The target was a bacterial ABM domain-containing protein.

Target sequence: MVVLVAHAHIKPESLPAYLELATAMLAPSQAEEPCITYEFFQHPTDPNHIVFVEEWTTRAGLQDHFEMPHFKEFVKATAALVESSNIRIYEVAGHEDL

Starting nanobody, numbered sequentially along the chain: QVQLVESGGGLVQAGDSLRLSCAASGLTVSQYAMGWFRQAPGREREFVASILRSGFAMYGTDSVKGRFAISRDNAKNTMYLQMNSLKPEDTAVYYCAASRGFSFDDGYDYWGQGTQVTVSS

Predicted starting complex, target first:
Amino acid sequence: MVVLVAHAHIKPESLPAYLELATAMLAPSQAEEPCITYEFFQHPTDPNHIVFVEEWTTRAGLQDHFEMPHFKEFVKATAALVESSNIRIYEVAGHEDL
Amino acid sequence: QVQLVESGGGLVQAGDSLRLSCAASGLTVSQYAMGWFRQAPGREREFVASILRSGFAMYGTDSVKGRFAISRDNAKNTMYLQMNSLKPEDTAVYYCAASRGFSFDDGYDYWGQGTQVTVSS
Repeated sequence: MVVLVAHAHIKPESLPAYLELATAMLAPSQAEEPCITYEFFQHPTDPNHIVFVEEWTTRAGLQDHFEMPHFKEFVKATAALVESSNIRIYEVAGHEDL
Repeated sequence: QVQLVESGGGLVQAGDSLRLSCAASGLTVSQYAMGWFRQAPGREREFVASILRSGFAMYGTDSVKGRFAISRDNAKNTMYLQMNSLKPEDTAVYYCAASRGFSFDDGYDYWGQGTQVTVSS
């Protein structure tokens, strides 16, 4: 299992467009067989700070996600809307629900 | 009742320009993701362009992006497709479509009846 955490800092004027595009990513990404969780959140005091939190069954399944048409179109559409971003992938041994 | 009515199609020569209109009733164009699709005989329907609720525009191919421009006029409740440098391969029936939220999967709730564009060489 892998966990992906992506931080994006959105240009203020581009935030409405970015949110529409990010919202459109939810359904097709959640429909991918290796997808466990696919969500994004807006920072409560910095609305231009968006965080994606994703869980995937395998690292290979996450790589398949990067090859999906909706992912490629999202990256292309948002490239000019983002000031900066960083992505971290965690390989995890397991999880517990409390 | 929602109705989308395309107009502005016709017969033109290669290199000409044409502007399509999509007049909406029963919905407010600024509250919907709006799109243009086209279908040539014997081919599947193809995404051409969309304009999001925010006004952000997307295009189906790089060739279309360099030649076509999607826009809307909220006061007239109308979406437009400006088509420049038309080629015979642009010949198709052009449809406008609308949905509450943008979708990468071409899932639109409302469709117009289409307008024919024919580009002769």

All structures and outcomes below were computed, and none was measured in an assay.

## Round 1

Predicted engagement of the target by the R53K/S54A/F56M variant was essentially unchanged. In the binder's CDR2, Lys53 kept the backbone hydrogen bond to target Glu20 and added packing against it. Ala54 retained its own backbone bond to Glu20 but lacked the serine's side-chain bond. Met56 covered the same nonpolar target patch as phenylalanine: Ala17, Leu21, Ala77 and Leu81. The starting design remained the current lead.

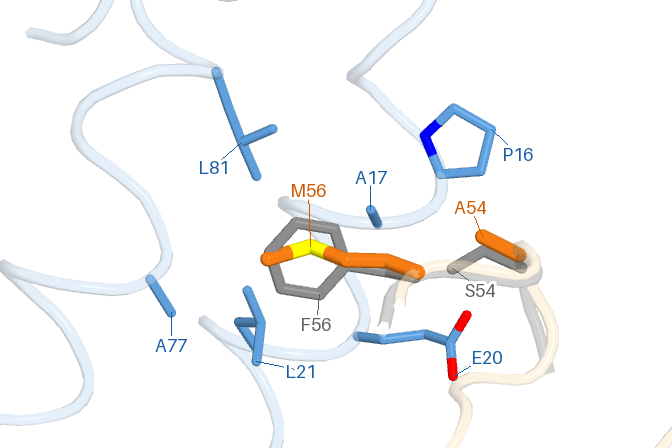
F56M and S54A (old side chains gray, new ones orange) beside target Pro16, Ala17, Glu20, Leu21, Ala77 and Leu81 (blue). The close-ups each come from a single predicted structure, whose polar contacts are dashed; the text counts only contacts that most of the models share.

## Round 2

F56I/F102T/D105N was predicted to weaken binding severely. The variant could not be placed reliably, so its contacts were unknown. In the current lead, CDR3 residue Phe102 lay against target Leu21 and Ala24, which a small, polar threonine would probably cover poorly.

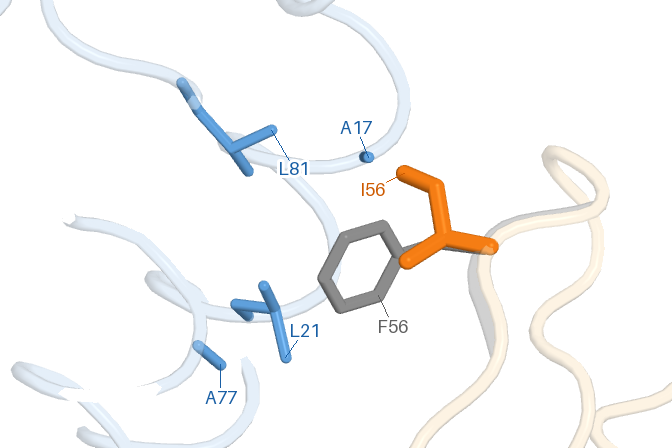
F56I overlaid on the earlier pose, with target Ala17, Leu21, Ala77 and Leu81.

## Round 3

The R53V/S54F/F104H variant was modelled to bind far less strongly than the current lead, with no dependable pose. Phenylalanine at binder position 54 may have crowded target Pro16 and Ala17. Histidine also brought polarity to CDR3, where Phe104 had nestled among target Ala24, Met25, His70, Glu73 and Phe74.

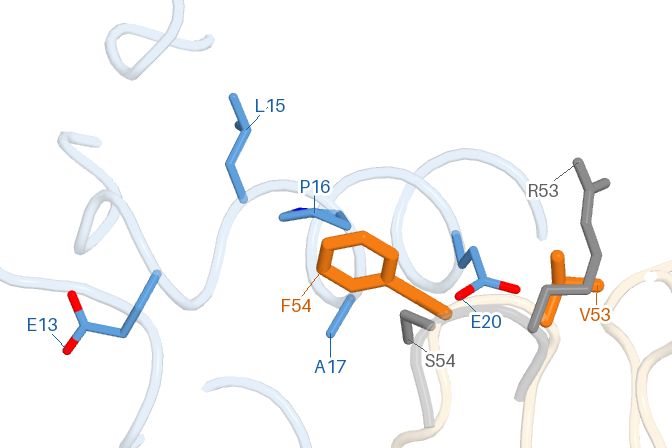
S54F and R53V overlaid on the earlier pose, with target Pro16, Ala17 and Glu20.

## Round 4

M58Y/D105I disfavored predicted binding. In CDR2, Tyr58 exchanged the methionine's contact with target Leu21 for packing on Ala77 and a hydrogen bond to Glu73, which binder Ile105 also touched. Binder Phe102 gained target Thr23 but lost Leu21, and framework Asp62 lost its salt bridge to target Lys76. The new contacts apparently did not offset these losses.

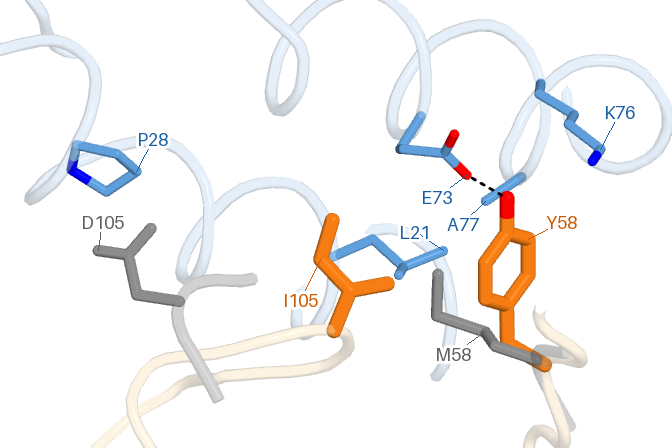
M58Y and D105I with target Leu21, Pro28, Glu73, Lys76 and Ala77.

## Round 5

In the model, R53K/M58L/G101I left the binder much better at binding, and this variant became the current lead. Binder Lys53 again packed against target Glu20, Leu58 preserved the nonpolar contact with Leu21, and Ile101 in CDR3 grazed Thr23. Replacing glycine may have stiffened the loop, but these small contact changes did not explain so large a gain.

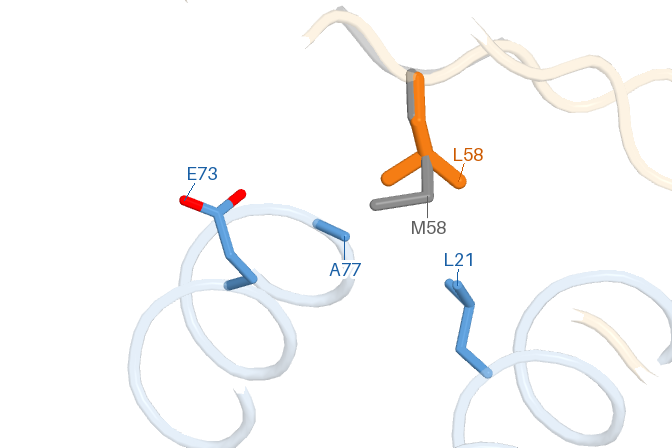
M58L with target Leu21, Glu73 and Ala77.

## Round 6

Following Q31N/I101F/F104Y, the complex showed impaired predicted binding. Neither Asn31 in CDR1 nor Phe101 touched the target consistently. Binder Tyr104 kept most of the phenylalanine's packing and formed a hydrogen bond to the backbone of target Leu21. Burying a hydroxyl may have cost more than that bond returned.

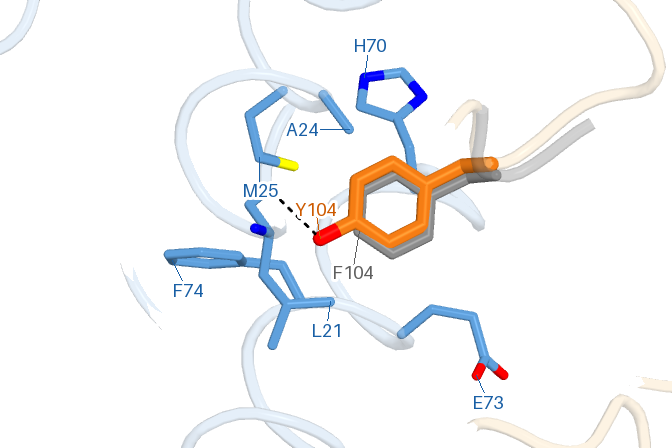
F104Y among target Leu21, Ala24, Met25, His70, Glu73 and Phe74.

## Round 7

Predicted engagement by the S54A/F56M variant intensified, making it the current lead. Binder Ala54 kept the backbone bond to target Glu20, and Met56 rested on Ala17, Ala77 and Leu81. Binder Leu52 gained target Ala17, while positions 56 and 58 no longer packed against Leu21. Both substitutions had been part of the neutral round 1 variant, so their benefit seemed to depend on the surrounding sequence.

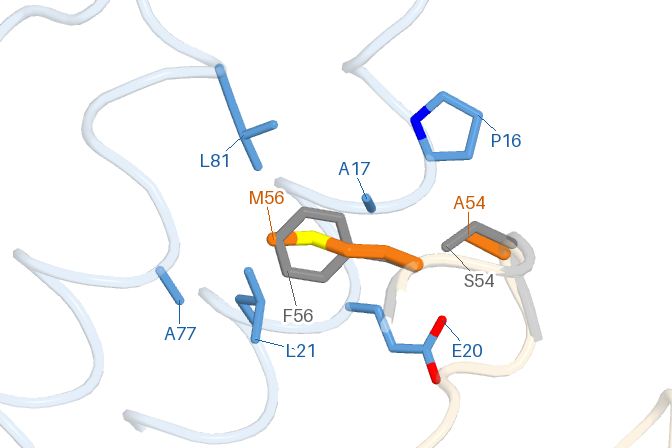
F56M and S54A with target Pro16, Ala17, Glu20, Leu21, Ala77 and Leu81.

## Round 8

In the computational screen, L52F/Y59F/F102L weakened binding sharply and yielded no trustworthy complex. Leu52 in CDR2 had fitted against target Ala17, Glu20 and Leu21, where a ring may have been too bulky. Leucine at binder position 102 also removed the flat aromatic face covering target Leu21 and Ala24.

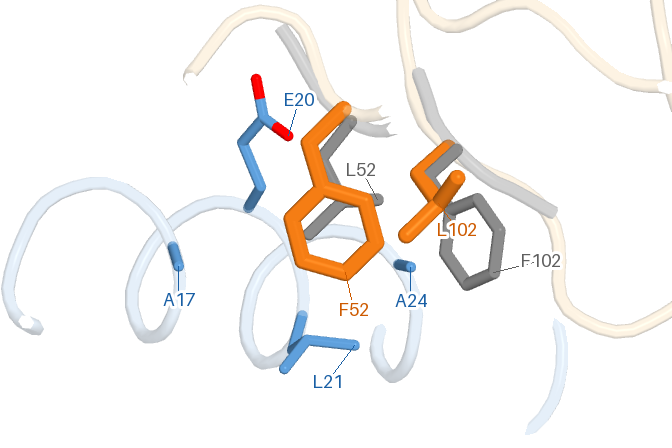
L52F and F102L with target Ala17, Glu20, Leu21 and Ala24.

## Round 9

The Y59F/I101R/F104Y variant was expected to bind much less strongly than the current lead. Phe59 in CDR2 brushed target Lys76, and Arg101 only skimmed Thr23, against which isoleucine had by now packed. Binder Tyr104 again bonded to the target Leu21 backbone. The contacts did not account for the size of the drop.

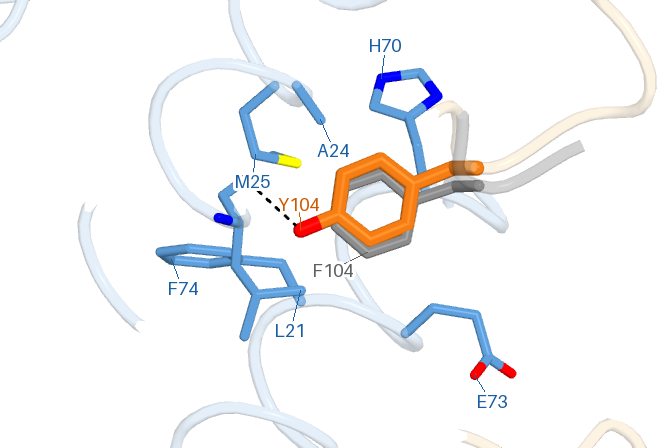
F104Y with target Leu21, Ala24, Met25, His70, Glu73 and Phe74.

## Round 10

K53R/A54S/F104Y disfavored binding in the model. Binder Arg53 formed a salt bridge with target Glu20, Ser54 restored its side-chain hydrogen bond to that residue, and Tyr104 bonded to the Leu21 backbone. Binder Leu52 lost target Ala17. Added polar bonds did not ensure a gain, perhaps because polar groups must shed water to form them.

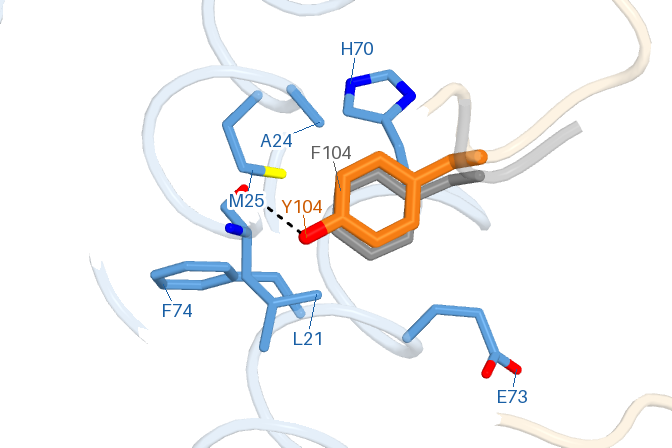
F104Y beside target Leu21, Ala24, Met25, His70, Glu73 and Phe74.

## Round 11

L52I/A54P/F104M appeared to leave the binder far worse at binding in the model, and its placement was uncertain. Proline has no amide hydrogen and could have disrupted the backbone bond from binder position 54 to target Glu20. Flexible Met104 may also have filled the site beside target Met25 and Phe74 less well than a ring.

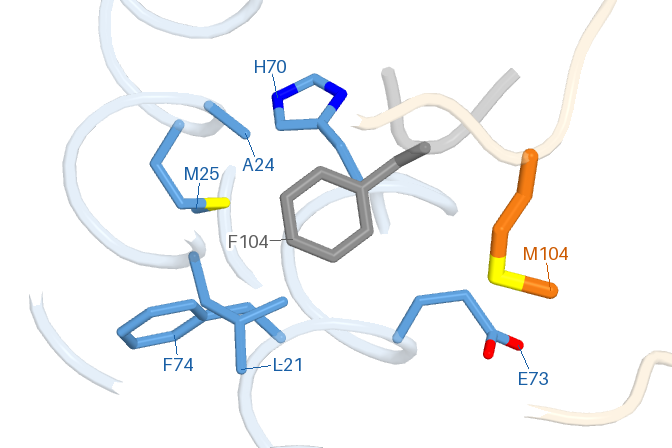
F104M overlaid on the earlier pose, with target Leu21, Ala24, Met25, His70, Glu73 and Phe74.

## Round 12

Following L52R/M56Q/F104V, the complex showed greatly impaired predicted binding and no reliable geometry. Binder Arg52 and Gln56 replaced nonpolar side chains around target Ala17 with charged or polar ones. Val104 was probably too short to reach from target Leu21 to Phe74.

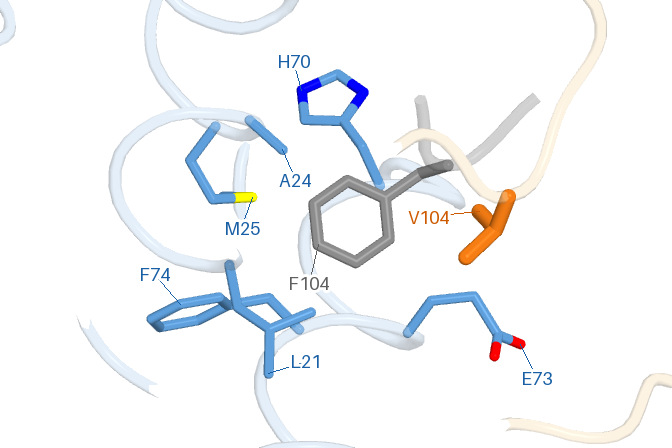
F104V overlaid on the earlier pose, with target Leu21, Ala24, Met25, His70, Glu73 and Phe74.

## Round 13

Computed engagement by the L58I/F102S variant waned steeply, and its pose was unresolved. Binder Leu58 had made only glancing contact with target Leu21 and Ala77. Loss of the Phe102 ring from target Leu21 and Ala24 was therefore the likelier cause, although it was not tested alone.

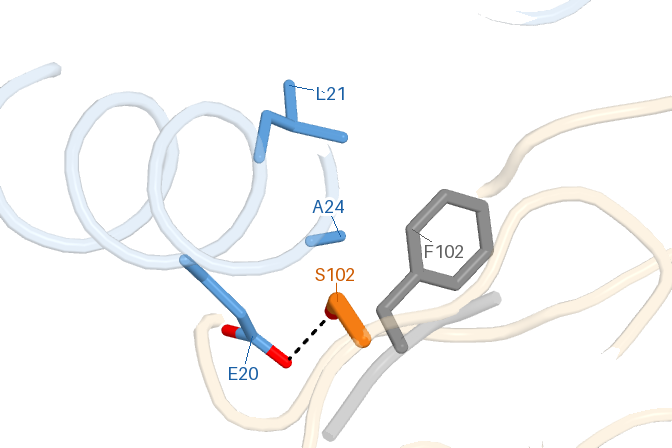
F102S with target Glu20, Leu21 and Ala24.

## Round 14

L52Y/Y59F/I101R was predicted to weaken binding drastically, leaving no credible pose. Tyrosine may have overfilled the space binder Leu52 had occupied beside target Ala17, Glu20 and Leu21. However, the other two substitutions had also accompanied the large drop in round 9.

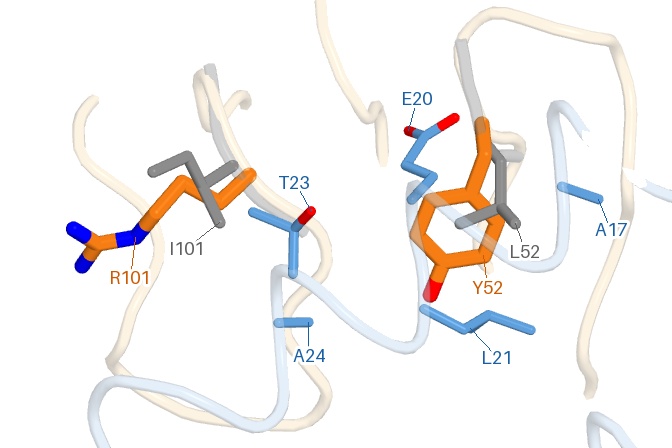
I101R and L52Y overlaid on the earlier pose, with target Ala17, Glu20, Leu21, Thr23 and Ala24.

## Round 15

The L52F/F104P variant was computed to bind far less strongly than the current lead and could not be positioned with confidence. It again put a ring at binder position 52. Proline removed the broad packing of Phe104 around target Met25 and Phe74 and may have distorted CDR3.

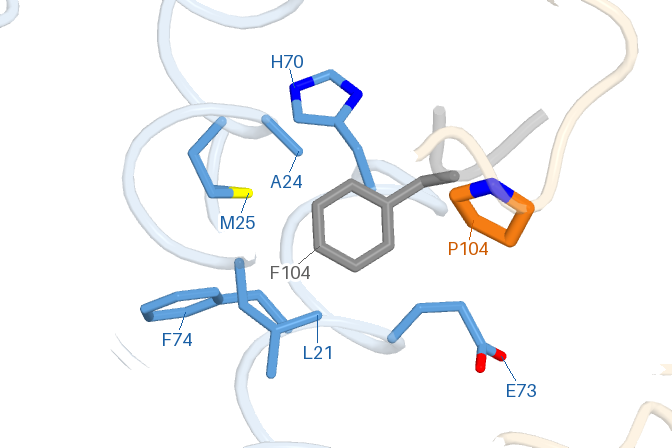
F104P overlaid on the earlier pose, with target Leu21, Ala24, Met25, His70, Glu73 and Phe74.

## Round 16

S99A/D105Y/G107D, all within CDR3, favored predicted binding, and the variant became the current lead. Whereas binder Asp105 had made no lasting contact, Tyr105 lay against target Pro69 and His70 and hydrogen-bonded to the His70 backbone and side chain. This extension of the interface plausibly explained the gain, although binder Ala99 and Asp107, neither in steady contact, could have shaped the loop.

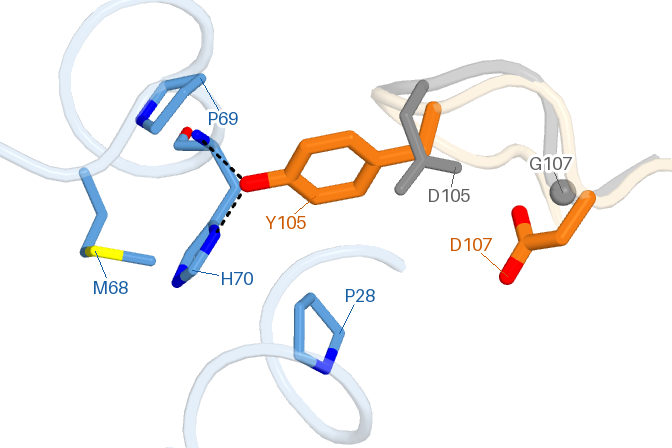
D105Y and G107D with target Pro28, Met68, Pro69 and His70.

## Final design and target preferences

The best design carried R53K/S54A/F56M/M58L/S99A/G101I/D105Y/G107D, accumulated in rounds 5, 7 and 16. Its interface was modelled with confidence, and it was predicted to bind far more strongly than the starting nanobody.

Final sequence: QVQLVESGGGLVQAGDSLRLSCAASGLTVSQYAMGWFRQAPGREREFVASILKAGMALYGTDSVKGRFAISRDNAKNTMYLQMNSLKPEDTAVYYCAAARIFSFYDDYDYWGQGTQVTVSS

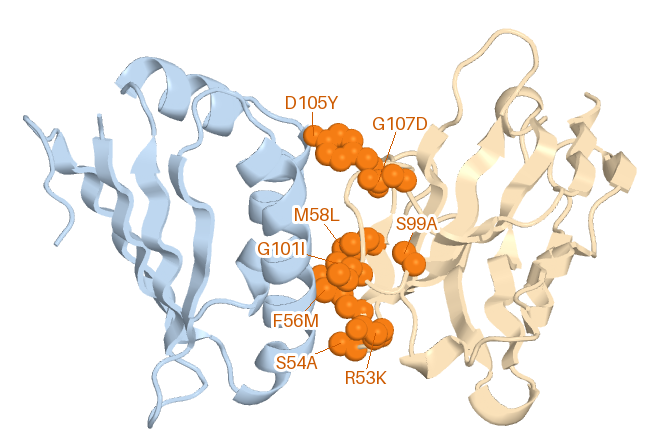
The final complex, with the target pale blue, the binder pale orange and side chains differing from the start as orange spheres.

The predictions favored nonpolar coverage of the target's helical surface, with polar bonds at Glu20 and His70. In the binder's CDR2, this meant leucine at 52 against target Ala17, Glu20 and Leu21, a small residue at 54 beside Pro16, and methionine or phenylalanine at 56 over Ala17, Ala77 and Leu81. Binder Lys53 and Ala54 held target Glu20 through backbone hydrogen bonds. In CDR3, the predictions favored phenylalanine at 102 over target Leu21 and Ala24, phenylalanine at 104 reaching Met25, His70, Glu73 and Phe74, and tyrosine at 105 against Pro69 and His70.

Every variant that replaced binder Leu52, Phe102 or Phe104 had weaker predicted binding, even with the conservative F104Y. Because substitutions were always combined, these preferences remained inferences. The predictions argued against altering those residues, placing bulk or proline at 54 or arginine at 101, and trading nonpolar packing for extra polar bonds.